User: How can a nanobody grip a protein surface that mixes small nonpolar side chains and an aromatic ring with charged groups? The target is bacterial 6-carboxy-5,6,7,8-tetrahydropterin synthase.

Target sequence: MSTRIFRLTVDDHIMIAHSLQSPFFGPAQGLHGATLSIHATFERAGLDEHGVVMDIGEATGLLDQALAPLRYANLDERPEFEGTYSTTEKVIEHIAETLTSQLPEGHGLRALEVEAEEHPRARAEVRVELV

Starting nanobody: DVQLVESGGGLVQPGGSLRLSCAASGDISSFVSMGWYRQAPGKQRELVATIQDDGRTYYADSVKGRFTISRDNAKNTVYLQMNSLRPEDTAVYYCNAIRLTGEDDFDFYWGQGTLVTVSS

A model of the two together, with the target as the first chain:
């Protein structure tokens, strides 16, 4: 029997303010707000001894902790984005790095994905291979 | 317009406690978030703690377990209880507040700061 891949996704959202100070970004060069719908996906080959990818409460808590410093933040004032543009892709990269660093030893996961939707027509995603 | 005034700073010995207050000139129930930042000499301003209008809180790792943020809507005041203070907590502490003014539009308010010095 082939190995099955299981995924658990938990959702949240943040509101941020930022400016993308390059002519490339047009109107986004000015300070503006954005609401990002965030999906964090934890991926496991098989299930653990309790028949889950991971505890849903733990997954939700990890995402909340990763998002907390970004809620209602002006990203132009944050050192995490200094020297780069705080694009949706950079924001989700930062979130994924935080989630990865917070995973307990022996978590058993093979990958972590973070997706953000700023507008219904477009999504950005980052995948981190954990094995 | 909204004014934020911090108070409660001062000189304290290591291991001591202080409570900072941030009094708002307006109704704080209109803010979606309030919080505290700090800036030590020669360093960047850093986030210390926040409290959302739904009661959720955040603490920087460096202060978790030692600092507690709370709000009193009746007094239009946010507090930062700082226990077990260390020399590295020495900084000017700034109150911050955020109000939504429309869909995806924010007003950011800052106080003038209150100095906390932790030294023997």
């Amino acid at each position: 029997m082939s190995t099955r891949i299981f995924r658990l996704t938990v959702d949240d959202h943040i509101m941020i303010a930022h400016s993308l100070q390059s002519p490339f970004f047009g109107p986004a060069q000015g300070l503006h707000g954005a609401t990002l719908s965030i999906h964090a996906t934890f991926e496991r080959a098989g299930l653990d001894e309790h028949g889950v990818v991971m505890d849903i409460g733990e997954a939700t808590g990890l995402l909340d902790q990763a998002l907390a410093p970004l809620r209602y933040a002006n990203l132009d004032e944050r050192p995490e984005f200094e020297g780069t543009y705080s694009t949706t892709e950079k924001v989700i990269e930062h979130i994924a790095e935080t989630l990865t660093s917070q995973l307990p030893e022996g978590h058993g996961l093979r990958a972590l994905e973070v997706e953000a939707e700023e507008h219904p027509r477009a999504r950005a995603e980052v995948r981190v291979e954990l094995v | 317009d909204v004014q934020l005034v911090e108070s409660g700073g001062g000189l304290v010995q290591p291991g001591g406690s202080l409570r900072l207050s941030c009094a708002a000139s307006g109704d704080i129930s209109s803010f979606v978030s309030m919080g505290w930042y700090r800036q030590a000499p020669g360093k960047q301003r850093e986030l210390v703690a926040t409290i959302q209008d739904d009661g959720r809180t955040y603490y920087a790792d460096s202060v978790k377990g030692r600092f507690t943020i709370s709000r009193d809507n009746a007094k239009n005041t946010v507090y930062l209880q700082m226990n077990s203070l260390r020399p590295e907590d020495t900084a000017v502490y700034y109150c911050n507040a955020i109000r939504l003014t429309g869909e995806d539009d924010f007003d950011f308010y800052w106080g003038q700061g209150t100095l906390v010095t932790v030294s023997s």

Advisor: It has to shield the nonpolar parts from water while leaving the polar groups with partners. All structures and binding outcomes here are computed, and none is backed by experiment. Numbering runs sequentially along each chain, not by an antibody scheme.

In the starting model, the target's Tyr72 is surrounded by residues from the three binding loops: Val32 and Ser33 of CDR1, Gln52 of CDR2, and Ile98 and Phe106 of CDR3. CDR3 also covers the target's Met15, Ile16 and Ala17. On a target helix, Ala68 and Pro69 lie against binder Tyr58, and Asp64 forms a salt bridge with binder Arg56.

User: What does the first round's mutation, Q52T in CDR2, do?

Advisor: Predicted binding is about the same, so the starting design remains the current lead. The shorter threonine still rests against the target's Tyr72, as glutamine does. Binder Arg56 gains a salt bridge to target Asp12, without any clear benefit.

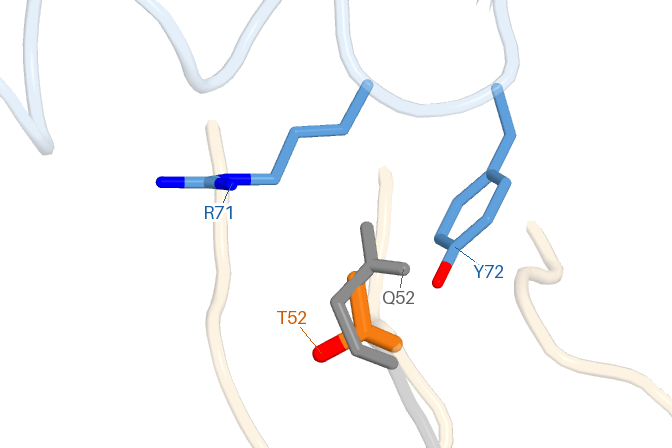
Q52T beside target Arg71 and Tyr72, with the old side chain in gray, the new one in orange and target residues in blue. In every panel, a dashed line is a polar contact in that particular model; some don't hold up in repeat predictions, and the text doesn't count them.

User: What about R56W, in the same loop?

Advisor: Predicted binding is far weaker, and the mutation is dropped. Arginine pairs with the target's Asp64, despite the like charge of target Arg71 nearby. Neutral, bulky tryptophan cannot form that salt bridge, which may explain the loss, but the variant cannot be placed reliably, so its contacts are unknown.

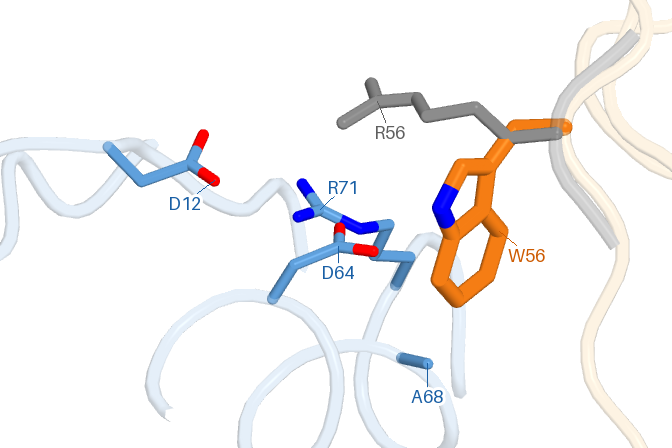
R56W laid onto the earlier design's pose, with target Asp12, Asp64, Ala68 and Arg71.

User: And Y58W, also in CDR2?

Advisor: Predicted binding is stronger, and this becomes the current lead. Tryptophan covers the target's Ala68 and Pro69, as tyrosine does, and binder Leu100 now reaches target Tyr72. The broader ring plausibly buries these small nonpolar helix residues more fully.

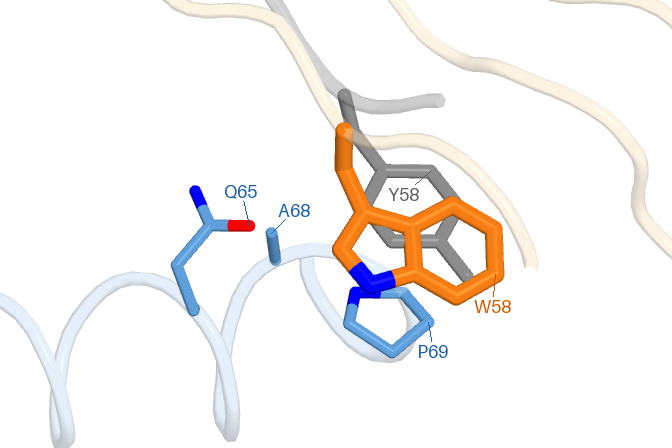
Y58W with target Gln65, Ala68 and Pro69.

User: How does I98L in CDR3 fare?

Advisor: It makes predicted binding far weaker and is discarded. Leucine still touches the target's Tyr72, but binder Leu100 and Phe106 both lose contact with that ring. Leucine is the same size as isoleucine but branches one carbon farther from the backbone, so its shape may disturb how the loop gathers around the tyrosine.

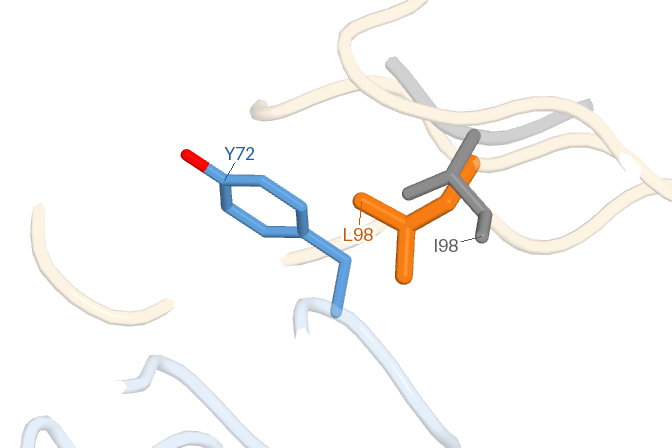
I98L with target Tyr72.

User: How does I98V fare?

Advisor: Valine gives stronger predicted binding, so the current lead now carries Y58W/I98V. Contact with the target's Tyr72 persists, and the neighbors keep theirs. Valine branches at the beta carbon, like isoleucine, but is one carbon smaller. Together, the three residues suggest a tight space that suits a compact, beta-branched side chain.

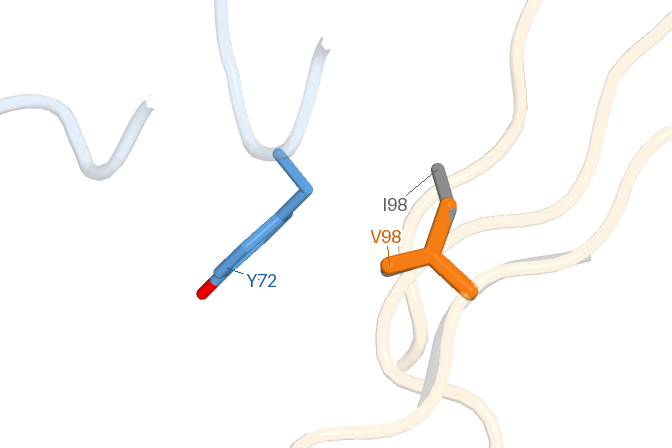
I98V with target Tyr72.

User: What happens with I28L in CDR1?

Advisor: Predicted binding hardly moves, and Ile28 stays. Neither side chain makes lasting contact with the target, which may be why the swap that is so costly at position 98 is tolerated here.

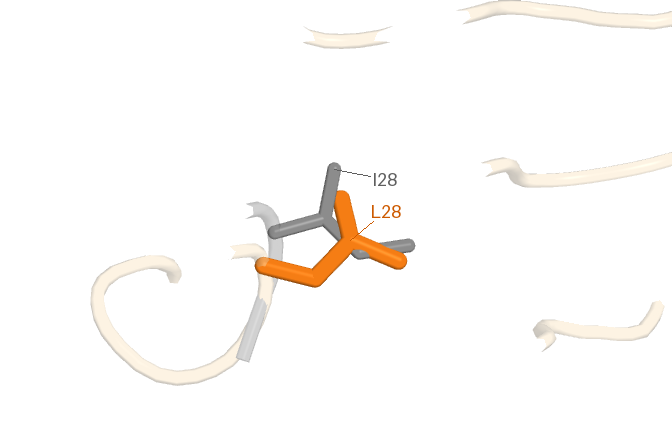
I28L, with no target residue close enough to be drawn.

User: What does T50V do in CDR2?

Advisor: It leaves predicted binding essentially unchanged and is not kept. Threonine only grazes the target's Ala68, and valine has no consistent contact. Trading a hydroxyl for a methyl adds nonpolar surface, but apparently none that the target can use.

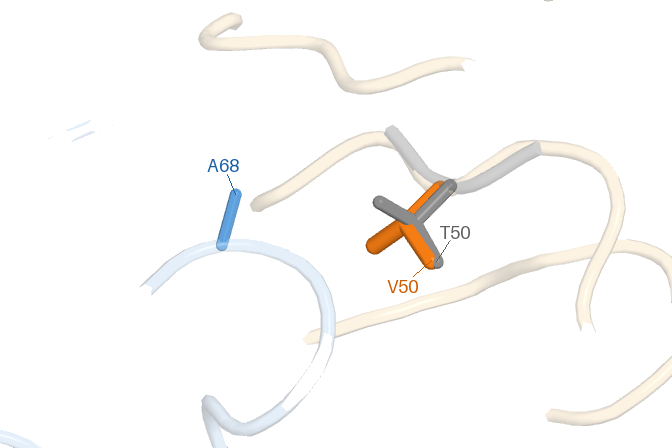
T50V with target Ala68.

User: And V32I in CDR1?

Advisor: Predicted binding is on a par with the current lead, which keeps Val32. Both residues lean on the target's Tyr72, so the extra carbon seems to fit without adding anything useful.

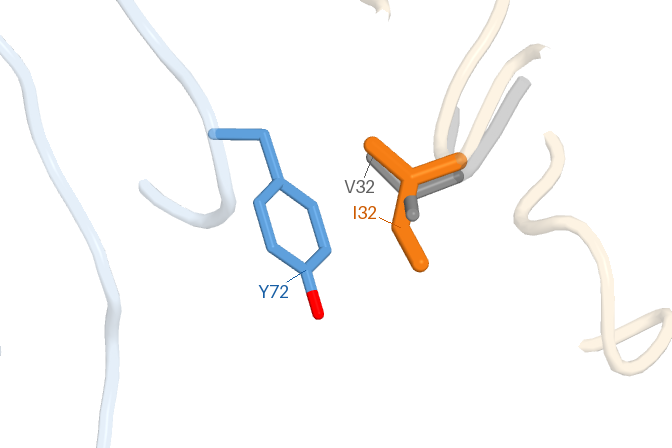
V32I with target Tyr72.

User: What does Q52T do on top of Y58W/I98V?

Advisor: Again there is no real change in predicted binding, and Gln52 stays. Glutamine lies against the target's Tyr72, whereas threonine now only brushes it and Arg71. That this contact can fade at no clear cost suggests it contributes little.

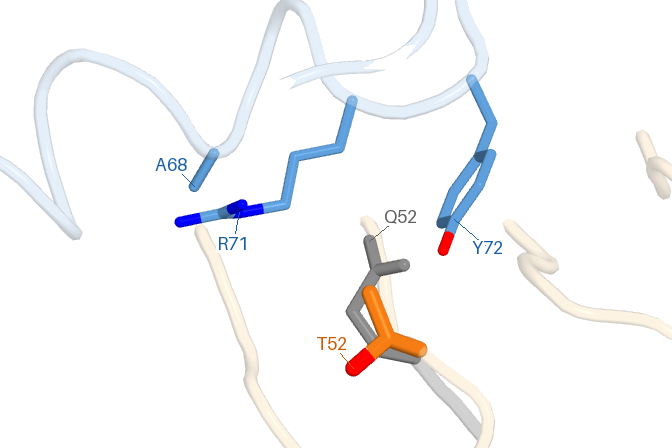
Q52T with target Ala68, Arg71 and Tyr72.

User: What comes of F108W in CDR3?

Advisor: Predicted binding is stronger, making Y58W/I98V/F108W the current lead. Phenylalanine touches the target's Ala17, Ala73 and Asn74. Tryptophan keeps Ala17 and Asn74 and adds a hydrogen bond to the backbone of target Tyr72, which its ring NH allows and phenylalanine cannot offer. Meanwhile, binder Leu47 loses contact with target Arg78, and binder Gln52 with Tyr72. The new bond may help, but with several contacts shifting, the cause is uncertain.

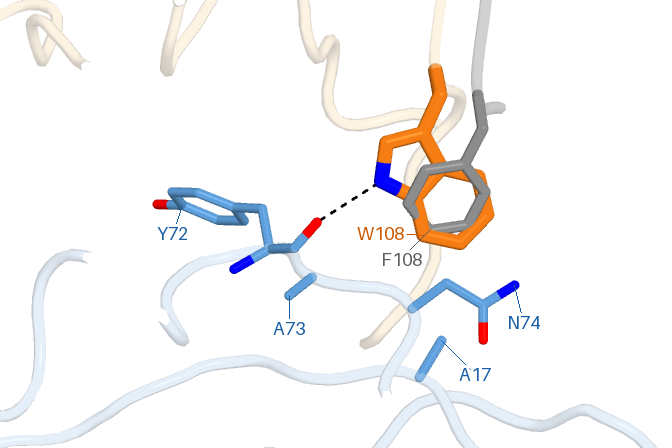
F108W with target Ala17, Tyr72, Ala73 and Asn74.

User: What about R56H in CDR2?

Advisor: This round gives weaker predicted binding, so Arg56 stays. The salt bridge to the target's Asp64 gives way to a glancing contact, and a new hydrogen bond from binder Asp104 to the backbone of target Thr35 does not make up for it. Histidine is shorter and mostly uncharged at neutral pH. Taken with R56W, this suggests the position needs arginine's reach and positive charge.

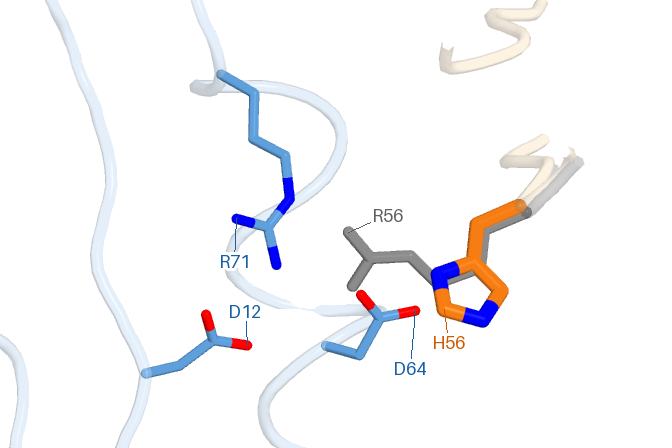
R56H with target Asp12, Asp64 and Arg71.

User: How does S33L in CDR1 turn out?

Advisor: Predicted binding holds level, and the mutation is set aside. Small, polar serine and larger, nonpolar leucine both touch the target's Tyr72, so this spot beside the ring appears less selective than position 98.

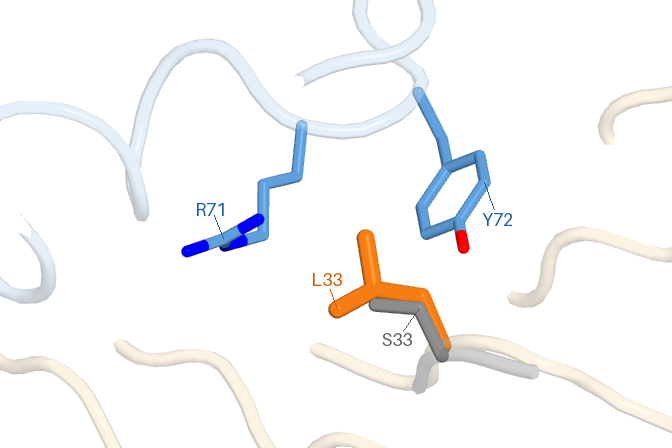
S33L with target Arg71 and Tyr72.

User: And F106I in CDR3?

Advisor: Little changes in predicted binding, and the current lead keeps Phe106. Phenylalanine spans the target's Met15, Ile16, Ala17 and Tyr72, and isoleucine retains all but Ala17. A sizable hydrophobic side chain seems sufficient here, even without an aromatic ring.

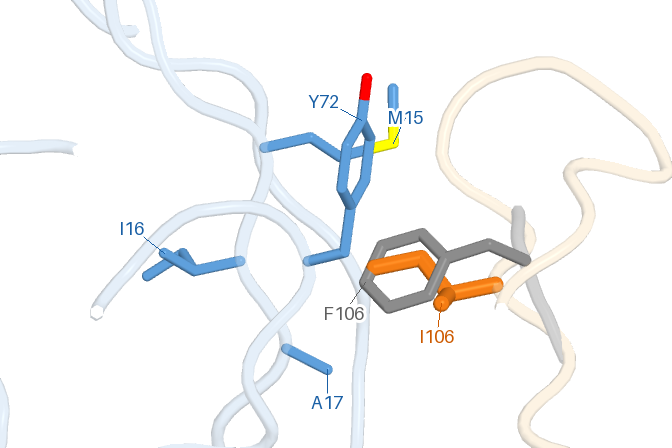
F106I with target Met15, Ile16, Ala17 and Tyr72.

User: What does L100V do in that loop?

Advisor: Predicted binding stays about where it is, and Leu100 is retained. Leucine sits against the target's Met15 and Tyr72, while the shorter valine only skims them. Binder Asp104 gains a hydrogen bond to the backbone of target Thr35, and binder Trp58 loses one that it makes in the current lead to the backbone of target Gln65. These changes may offset one another, or each may be minor.

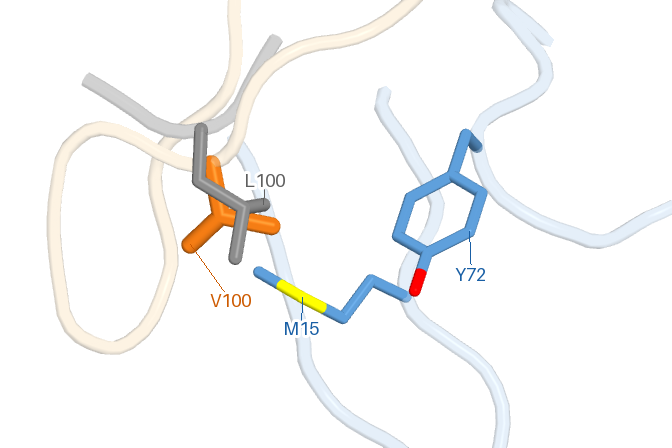
L100V with target Met15 and Tyr72.

User: What about T57K in CDR2?

Advisor: It makes no appreciable difference to predicted binding and is not carried forward. Both residues hydrogen bond to the target's Gln65 through their own backbone, which probably explains why a very different side chain is tolerated.

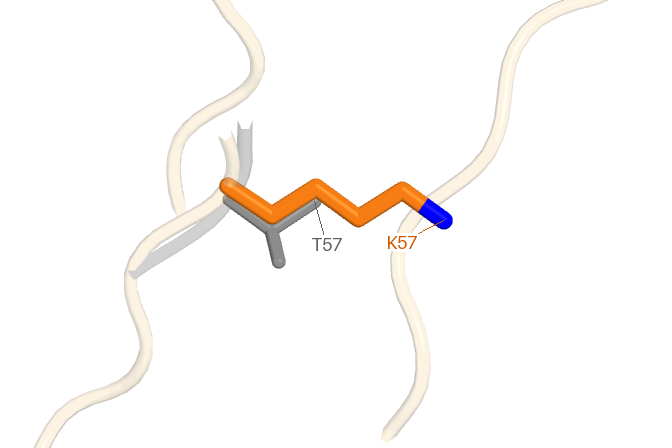
T57K, with no target residue near enough to be drawn.

User: What happens with W108S in CDR3?

Advisor: Predicted binding is about the same, and Trp108 stays. Serine has no stable contact with the target, giving up both the packing against Ala17 and Asn74 and the hydrogen bond to the Tyr72 backbone. The contacts do not explain why this costs so little. It casts doubt on crediting that bond for the gain from F108W, and tryptophan cannot be called essential here.

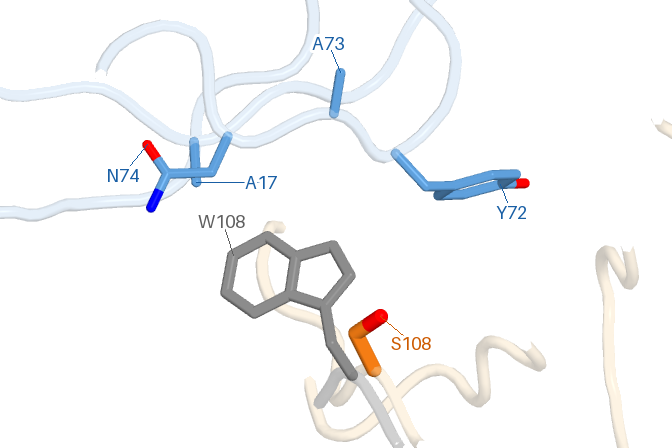
W108S with target Ala17, Tyr72, Ala73 and Asn74.

User: And V32T in CDR1?

Advisor: Predicted binding is comparable, so Val32 remains. Threonine has nearly the shape of valine, keeps the contact with the target's Tyr72 and adds a hydrogen bond to it, while binder Trp58 loses its bond to the backbone of target Gln65. That trade, or the cost of stripping water from a hydroxyl, could cancel any gain.

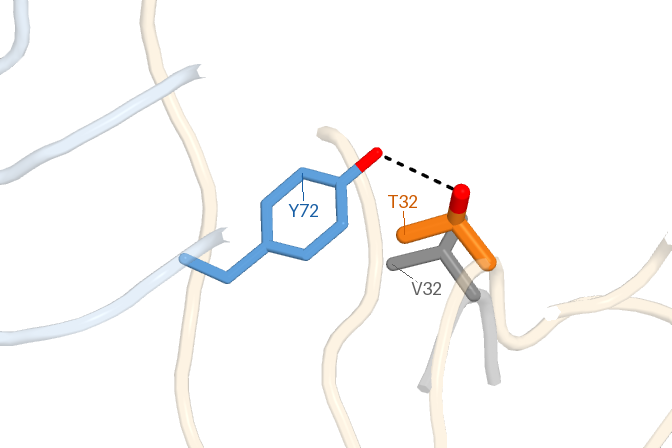
V32T with target Tyr72.

User: Which design comes out best overall?

Advisor: It is Y58W/I98V/F108W, with far stronger predicted binding than the start and a confidently modelled interface.

Its sequence: DVQLVESGGGLVQPGGSLRLSCAASGDISSFVSMGWYRQAPGKQRELVATIQDDGRTWYADSVKGRFTISRDNAKNTVYLQMNSLRPEDTAVYYCNAVRLTGEDDFDWYWGQGTLVTVSS

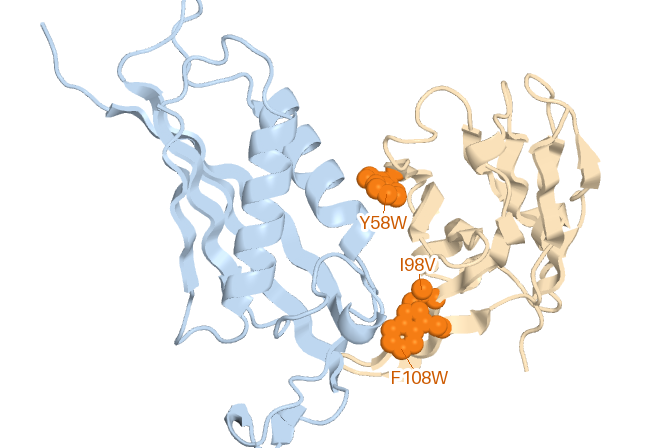
The whole final complex, with the target in pale blue, the binder in pale orange and the side chains that differ from the start as orange spheres.

User: So what does this target want from a binder?

Advisor: The predictions favor a closely fitted, mostly nonpolar cover over the target's Tyr72 and the strand from Met15 to Ala17, supplied by binder positions 32, 33, 98, 100 and 106. Position 98 is the selective one, where compact, beta-branched valine does best. The others each tolerate the substitutions tried, including an aliphatic side chain at 106.

Along the target's helix, they favor tryptophan's broad ring at binder position 58, over Ala68 and Pro69, and arginine at binder position 56, paired with Asp64. At binder position 108, tryptophan beats phenylalanine, but serine does about as well as tryptophan, so no clear requirement emerges.

The changes to avoid are leucine at 98 and replacing Arg56 with a neutral or weakly basic ring. Little gain is expected from side chains that scarcely reach the target, as at binder positions 28, 50 and 57, or from simply adding bulk at 32 or 33.